The starting design is a nanobody that sits against a mostly helical patch of the sulfur reduction protein DsrE, using its three CDR loops and part of its framework.

Target sequence: MNTIFHIDDPRQWPTVRSNLQHMSDWLHHQKMSGQIILLINGEAVSQAVKNATIDLQAVIDQGVQVAVCHHSMTQRGITRPELQPGLTVVPSGVVELALRQHAGFAYIKP

Starting design: QVQLQESGGGLVQAGGSLRLSCAASGFTFIPEAMGWYRQAPGKEREFVAAINRPGEPLYADSVKGRFTISRDNAKNTVYLQMNSLKPEDTAVYYCAAFTLRGDVFSIYWGQGTQVTVSS

This is the structural model for those sequences.
Amino acid sequence: MNTIFHIDDPRQWPTVRSNLQHMSDWLHHQKMSGQIILLINGEAVSQAVKNATIDLQAVIDQGVQVAVCHHSMTQRGITRPELQPGLTVVPSGVVELALRQHAGFAYIKP
Amino acid sequence: QVQLQESGGGLVQAGGSLRLSCAASGFTFIPEAMGWYRQAPGKEREFVAAINRPGEPLYADSVKGRFTISRDNAKNTVYLQMNSLKPEDTAVYYCAAFTLRGDVFSIYWGQGTQVTVSS
């Protein structure tokens, strides 16, 4: 079961973190496989940088692939070297979201 | 005027291979992604594969390991190499281009090419 989570508002980080943990735990307890992707765009990209209060390495360690929208980074003057390690950069968040849903991913946004 | 033209479809025996091509014209900028969908008779159109501008592919689970998508940005062309074909792969295959210009998200579709896999 494949799921893509979406965050575009940095005020939603506590909810998104909880939802990701619940999905990871649920898949584990059900002995199910599935990709879990977190797509970060809009103002939420501000917490993908080094020294941000949100620890994305902890998210990755839960088995979540973390993707950041390049367009949103450019709009805010954020460059790839400034990002926390282990992140995937995609050209456009909305295109990635559309393609993943067409590929059968469930879509969850807080 | 945007146009997507598929080619390379046809009749092939199970276990065989085909290579589809889709040439895009009329775009004033490179699409964010291009891809392939298919529709078998009596079924809904389903995602097969897509490739974004940097060349990162995405596959439906049913074709992963058998199909390979690639693109040539200089020619605005996307390719689908289909190996180990099965009768279940029989469908009309449609090329798609995904664009984001400003805040306007658009999907452009080709007219389709028939792929028939005989058992």

The binder's Ala50, Leu58 and Phe98 gather around target Leu99, while its Glu32, Leu100 and Phe105 cover target Val94, Val95 and Ala98. CDR2 rests on target Pro91. Framework residues Tyr37 and Phe47 meet target His102, the tyrosine through a hydrogen bond.

All structures and changes in binding here are computed, not measured. Each candidate is built from the best design so far, called the template. Edited residues always belong to the binder.

## Candidate 1: position 33

Phenylalanine goes in place of Ala33, a CDR1 residue that grazes target Val95 and Leu99. Predicted affinity is severely compromised. No reliable pose emerges, probably because the ring needs more room than this spot offers.

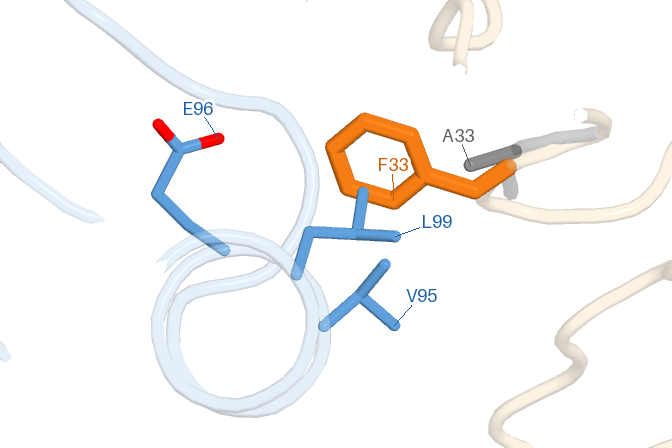
Phenylalanine (orange) in place of Ala33 (gray), laid onto the template's pose beside target Val95 and Leu99 (blue). Dashes in these pictures mark polar contacts in a single prediction; the description keeps to bonds found in a majority of the models.

## Candidate 2: positions 52 and 58

CDR2 takes leucine in place of Asn52, which rests on target Pro91, and isoleucine in place of Leu58, which contacts target Leu99, Arg100 and Ala103. Incorporating both is expected to reduce affinity. The binder cannot be placed with confidence, and this pair alone cannot apportion the blame.

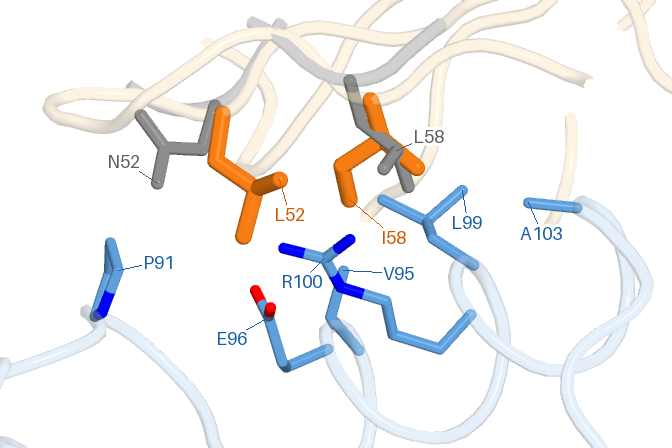
Leucine in place of Asn52 and isoleucine in place of Leu58, near target Pro91, Leu99 and Arg100.

## Candidate 3: position 58

Histidine goes in place of Leu58, against target Leu99, Arg100 and Ala103. This variant is modelled as much the weaker binder. It has no dependable pose; a polar ring may be a poor neighbour for these largely nonpolar surfaces.

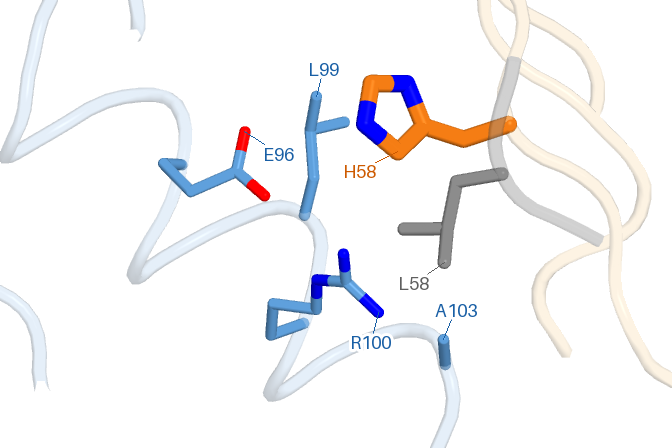
Histidine in place of Leu58, near target Leu99, Arg100 and Ala103.

## Candidate 4: position 53

Serine goes in place of Arg53, a CDR2 residue with no lasting target contact. The edit is predicted to make the nanobody bind better, and it enters the template. Ser53 brushes target Pro91, and binder Glu32 now also lies against that proline. Removing a long, charged side chain may let the loops settle closer.

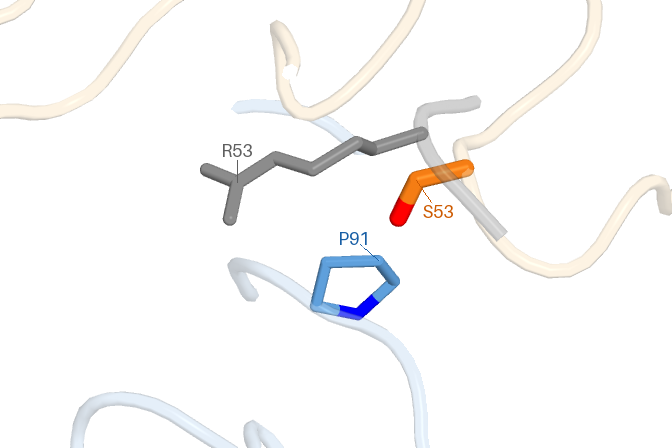
Serine in place of Arg53, beside target Pro91.

## Candidate 5: position 103

Serine goes in place of Asp103, which skims target His71 and Gln75 from CDR3. The computed effect is about neutral, so the template keeps aspartate. Serine makes no consistent contact, suggesting that those glancing touches contribute little.

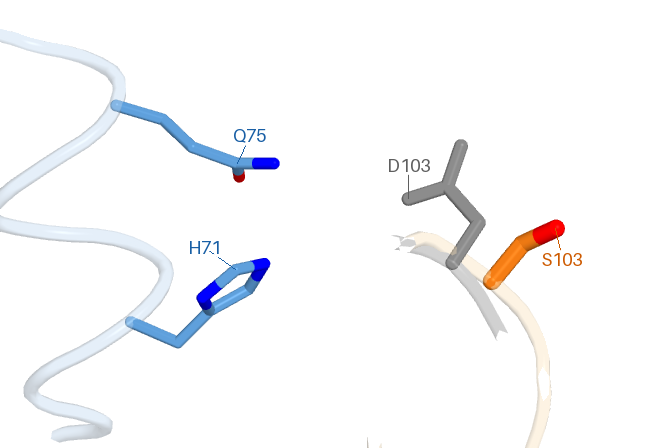
Serine in place of Asp103, near target His71 and Gln75.

## Candidate 6: position 54

Asparagine goes in place of Pro54, which lies against target Pro91 from CDR2. The prediction is improved binding, and this candidate becomes the template. Asn54 keeps that contact and hydrogen-bonds to the backbone of target Val89, while binder Glu32 reaches target Ser92. The amide can donate a hydrogen bond, as proline cannot, and a freer backbone may also help.

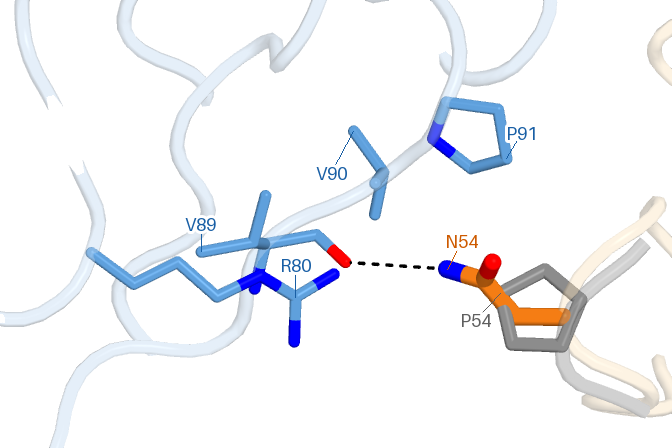
Asparagine in place of Pro54, beside target Val89 and Pro91.

## Candidate 7: position 98

Arginine goes in place of Phe98, the CDR3 ring covering target Val95 and Leu99 in this template. Modelled affinity falls sharply. No convincing pose is found, plausibly because burying a charge against hydrophobic side chains is costly.

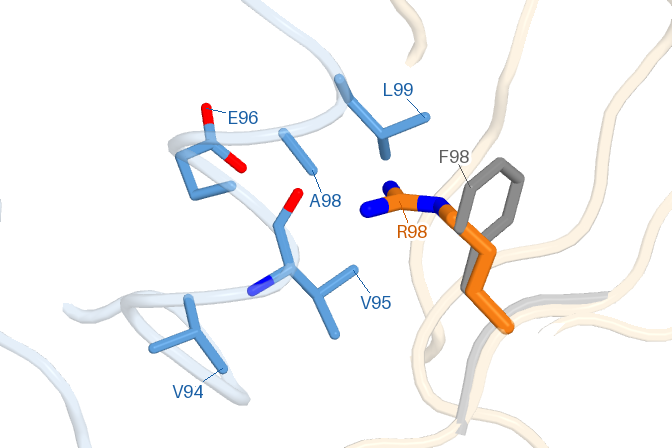
Arginine in place of Phe98, laid onto the template's pose near target Val95 and Leu99.

## Candidate 8: positions 54 and 58

Leucine goes in place of Asn54, the partner of target Val89 and Pro91, and phenylalanine in place of Leu58, beside target Leu99, Arg100 and Ala103. Together they are expected to reduce affinity greatly.

Leu54 keeps Pro91 but loses the hydrogen bond, Phe58 trades Ala103 for target Glu96, and binder Phe98 leaves target Val95. Binder Glu56 gains a salt bridge to target Arg100 but nears the like-charged Glu96. Either edit could be responsible.

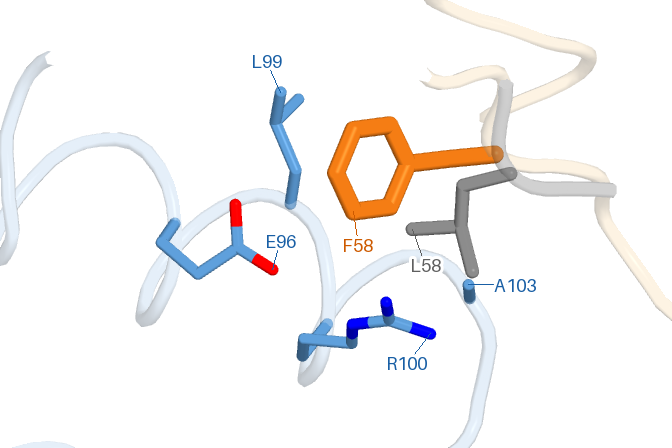
Phenylalanine in place of Leu58, near target Glu96, Leu99 and Arg100.

## Candidate 9: position 50

Leucine goes in place of Ala50, which meets target Leu99 from CDR2. The variant is predicted to be a far weaker binder. Its pose is uncertain, but alanine probably already fills the space, leaving extra carbon nowhere to go.

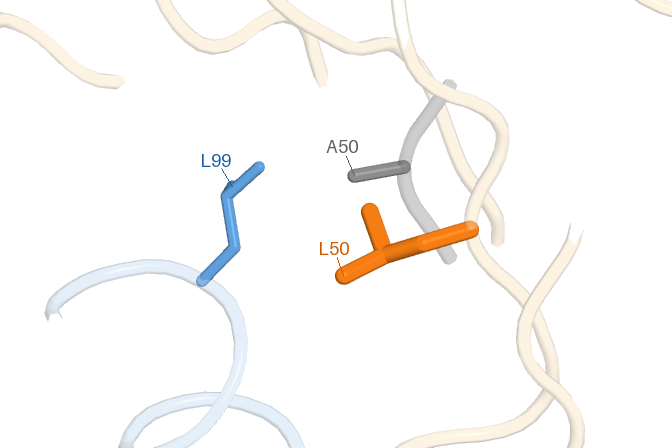
Leucine in place of Ala50, beside target Leu99.

## Candidate 10: positions 54 and 105

Aspartate goes in place of Asn54, beside target Val89 and Pro91, and leucine in place of Phe105, which rests on target Val95 from CDR3. The pair leaves computed binding about the same, and neither edit is kept. Asp54 holds Pro91 without the hydrogen bond to Val89, and Leu105 only grazes target Val95 and Ala98. These thinner contacts do not explain the tie.

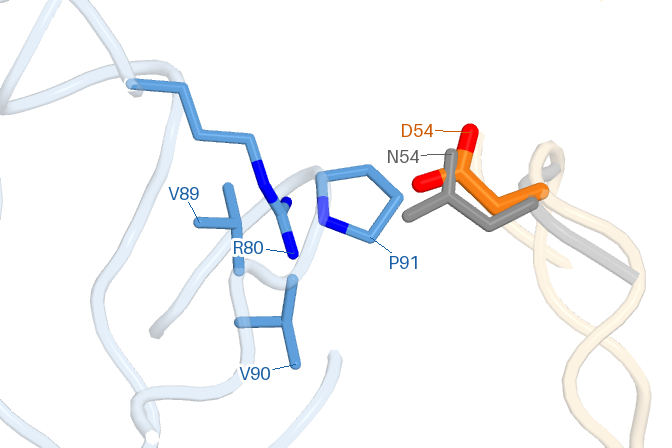
Aspartate in place of Asn54, near target Val89 and Pro91.

## Candidate 11: position 58

Aspartate goes in place of Leu58, against target Leu99, Arg100 and Ala103. The predicted effect is strongly detrimental, with no trustworthy pose. Although Arg100 offers an opposite charge, losing leucine's hydrophobic surface apparently matters more.

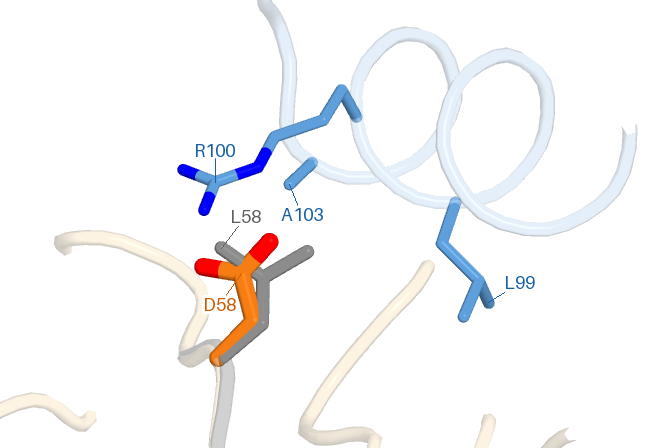
Aspartate in place of Leu58, laid onto the template's pose near target Leu99, Arg100 and Ala103.

## Candidate 12: position 33

Valine goes in place of Ala33, which lightly touches target Val95 and Leu99. The prediction is badly impaired binding. Valine presses on both, and binder Phe105 gains target Ala98, but binder Asn54 loses hold of target Val89 and Pro91. Even modest bulk here seems to lever CDR2 away.

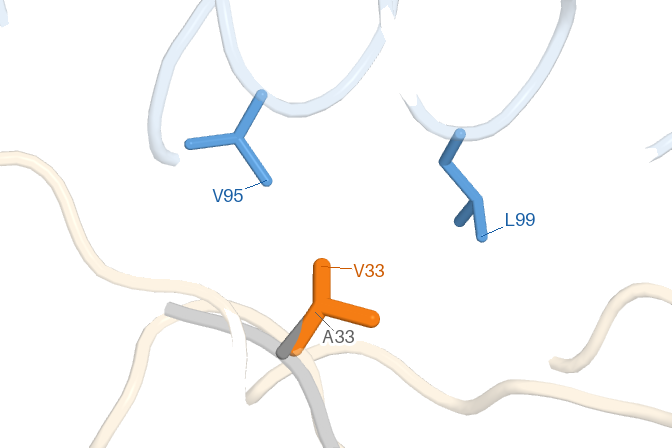
Valine in place of Ala33, beside target Val95 and Leu99.

## Candidate 13: position 98

Alanine goes in place of Phe98, over target Val95 and Leu99. Computed affinity is heavily compromised. Alanine scarcely reaches Val95 and misses Leu99, so the ring probably supplies important hydrophobic cover.

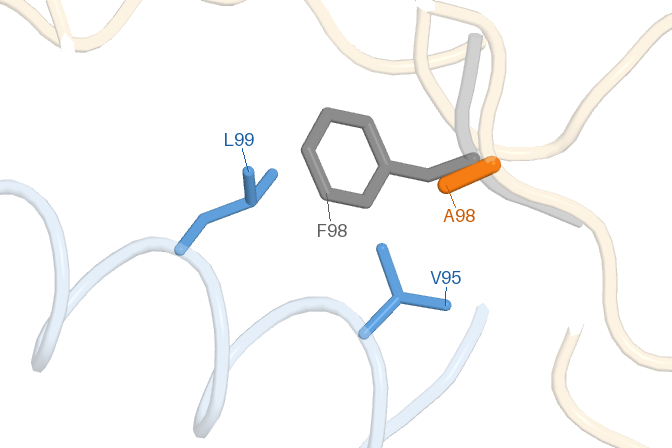
Alanine in place of Phe98, near target Val95 and Leu99.

## Candidate 14: position 52

Leucine goes in place of Asn52, next to target Pro91, this time alone. Incorporating it is expected to cut affinity steeply. The pose shifts, leaving Leu52 skimming target Glu96, Leu99 and Arg100. Binder Glu56 forms a salt bridge with Arg100, but binder Asn54 loses target Val89 and Pro91. A nonpolar side chain may be ill suited to this charged edge.

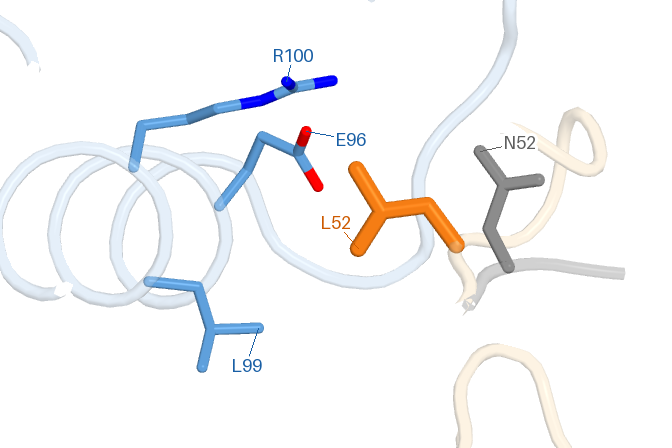
Leucine in place of Asn52, with the template laid onto the new pose near target Glu96, Leu99 and Arg100.

## Candidate 15: positions 100 and 105

CDR3 takes arginine in place of Leu100 and tryptophan in place of Phe105, which contact target Val94 and Val95 respectively. The variant is modelled as the weaker binder. The arginine lies against target His71, the tryptophan just brushes target Val94 and Ala98, and binder Glu32 loses target Ser92 and Val95. Poorer cover of the valines is a likely cause, though neither edit is isolated.

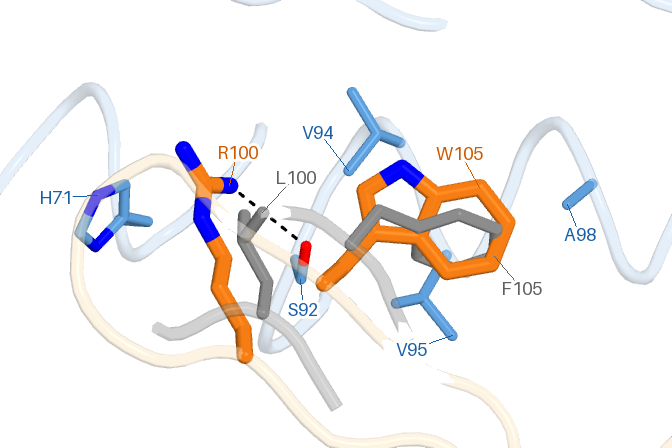
Arginine in place of Leu100 and tryptophan in place of Phe105, near target His71, Val94 and Val95.

## Candidate 16: positions 52 and 105

Arginine goes in place of Asn52, on target Pro91, and methionine in place of Phe105, on target Val95. The pair is predicted to make the nanobody bind better, and both join the template.

Arg52 keeps Pro91 and forms a salt bridge with target Glu96, despite nearing the positive target Arg100. Met105 covers target Val95 and Ala98, and binder Phe98 gains target His102. Binder Asn54 loses its hydrogen bond, and binder Leu58 loses target Ala103. Charge pairing and methionine's flexible fit may outweigh these losses, but the credit cannot be divided.

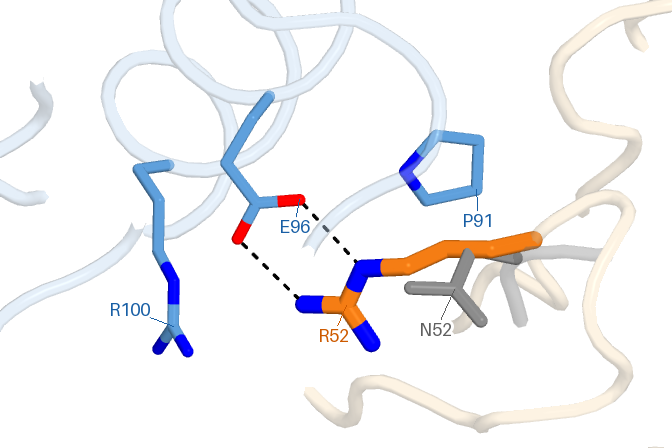
Arginine in place of Asn52, near target Pro91, Glu96 and Arg100.

## Candidate 17: position 54

Aspartate goes in place of Asn54, which now simply rests on target Pro91. The modelled effect is highly detrimental. Asp54 only grazes target Val89 and Pro91, and binder Phe98 loses target His102, although binder Arg52 and Leu58 gain target Val90 and Ala103 respectively. A charge may sit poorly here, but the same edit is tolerated in candidate 10, so its cost seems to depend on the other residues present.

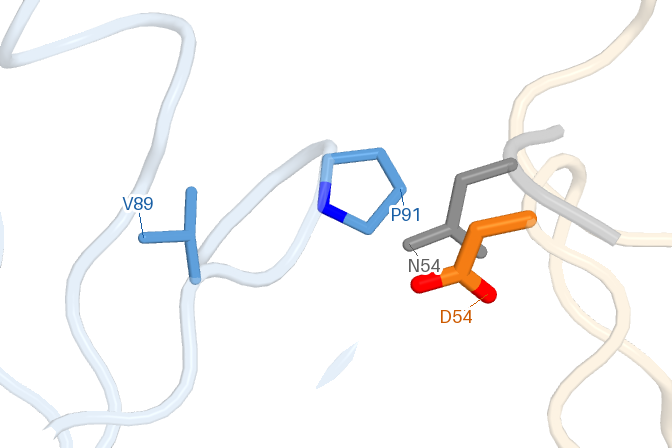
Aspartate in place of Asn54, beside target Val89 and Pro91.

## Candidate 18: position 52

Tyrosine goes in place of Arg52, which touches target Pro91 and pairs with target Glu96. The prediction is much poorer binding. Tyrosine hydrogen-bonds to Glu96 and meets target Leu99 but leaves Pro91, while binder Phe98 loses target His102. A neutral hydrogen bond apparently cannot replace the salt bridge and proline contact.

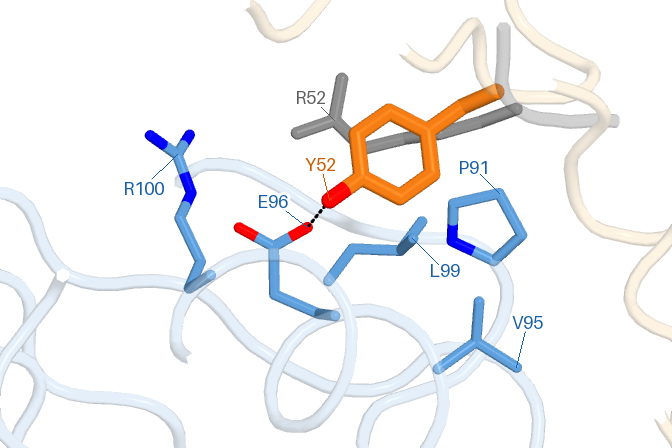
Tyrosine in place of Arg52, near target Pro91, Glu96 and Leu99.

## Candidate 19: position 58

Isoleucine goes in place of Leu58, against target Leu99 and Arg100. Predicted affinity is compromised. Isoleucine touches the same residues, so the contacts give no explanation; branching nearer the backbone may fit less well.

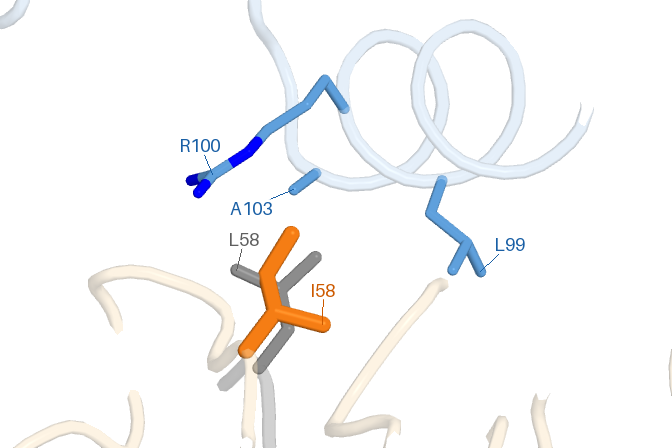
Isoleucine in place of Leu58, near target Leu99 and Arg100.

## The resulting design

Candidate 16 is the best overall, predicted to bind far better than the start and with a confidently modelled interface. It carries arginine in place of Asn52, serine in place of Arg53, asparagine in place of Pro54 and methionine in place of Phe105.

Final design: QVQLQESGGGLVQAGGSLRLSCAASGFTFIPEAMGWYRQAPGKEREFVAAIRSNGEPLYADSVKGRFTISRDNAKNTVYLQMNSLKPEDTAVYYCAAFTLRGDVMSIYWGQGTQVTVSS

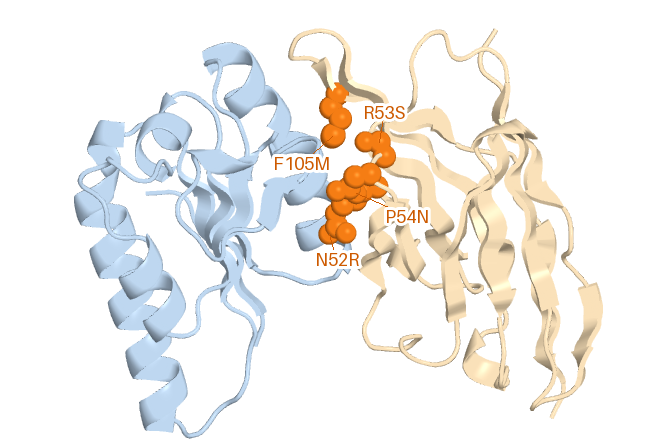
The final complex, with the target pale blue, the binder pale orange and side chains that differ from the start as orange spheres.

## What this target wants

The predictions favor closely fitted hydrophobic cover over target Val94, Val95 and Leu99. On the binder, that means phenylalanine at 98, leucine specifically at 58, and small alanines at 33 and 50. Leu100 and Met105 fit too, though their support comes only from paired edits. Binder Tyr37 and Phe47 hold target His102, and Glu32 hydrogen-bonds to target His71, but alternatives are untested.

Near target Pro91 and Glu96, the predictions favor a polar CDR2: arginine at 52, a small serine at 53 and neutral asparagine at 54. They disfavor added bulk at 33 or 50, polar or charged replacements at 58 or 98, removing the ring at 98, and leucine or tyrosine at 52.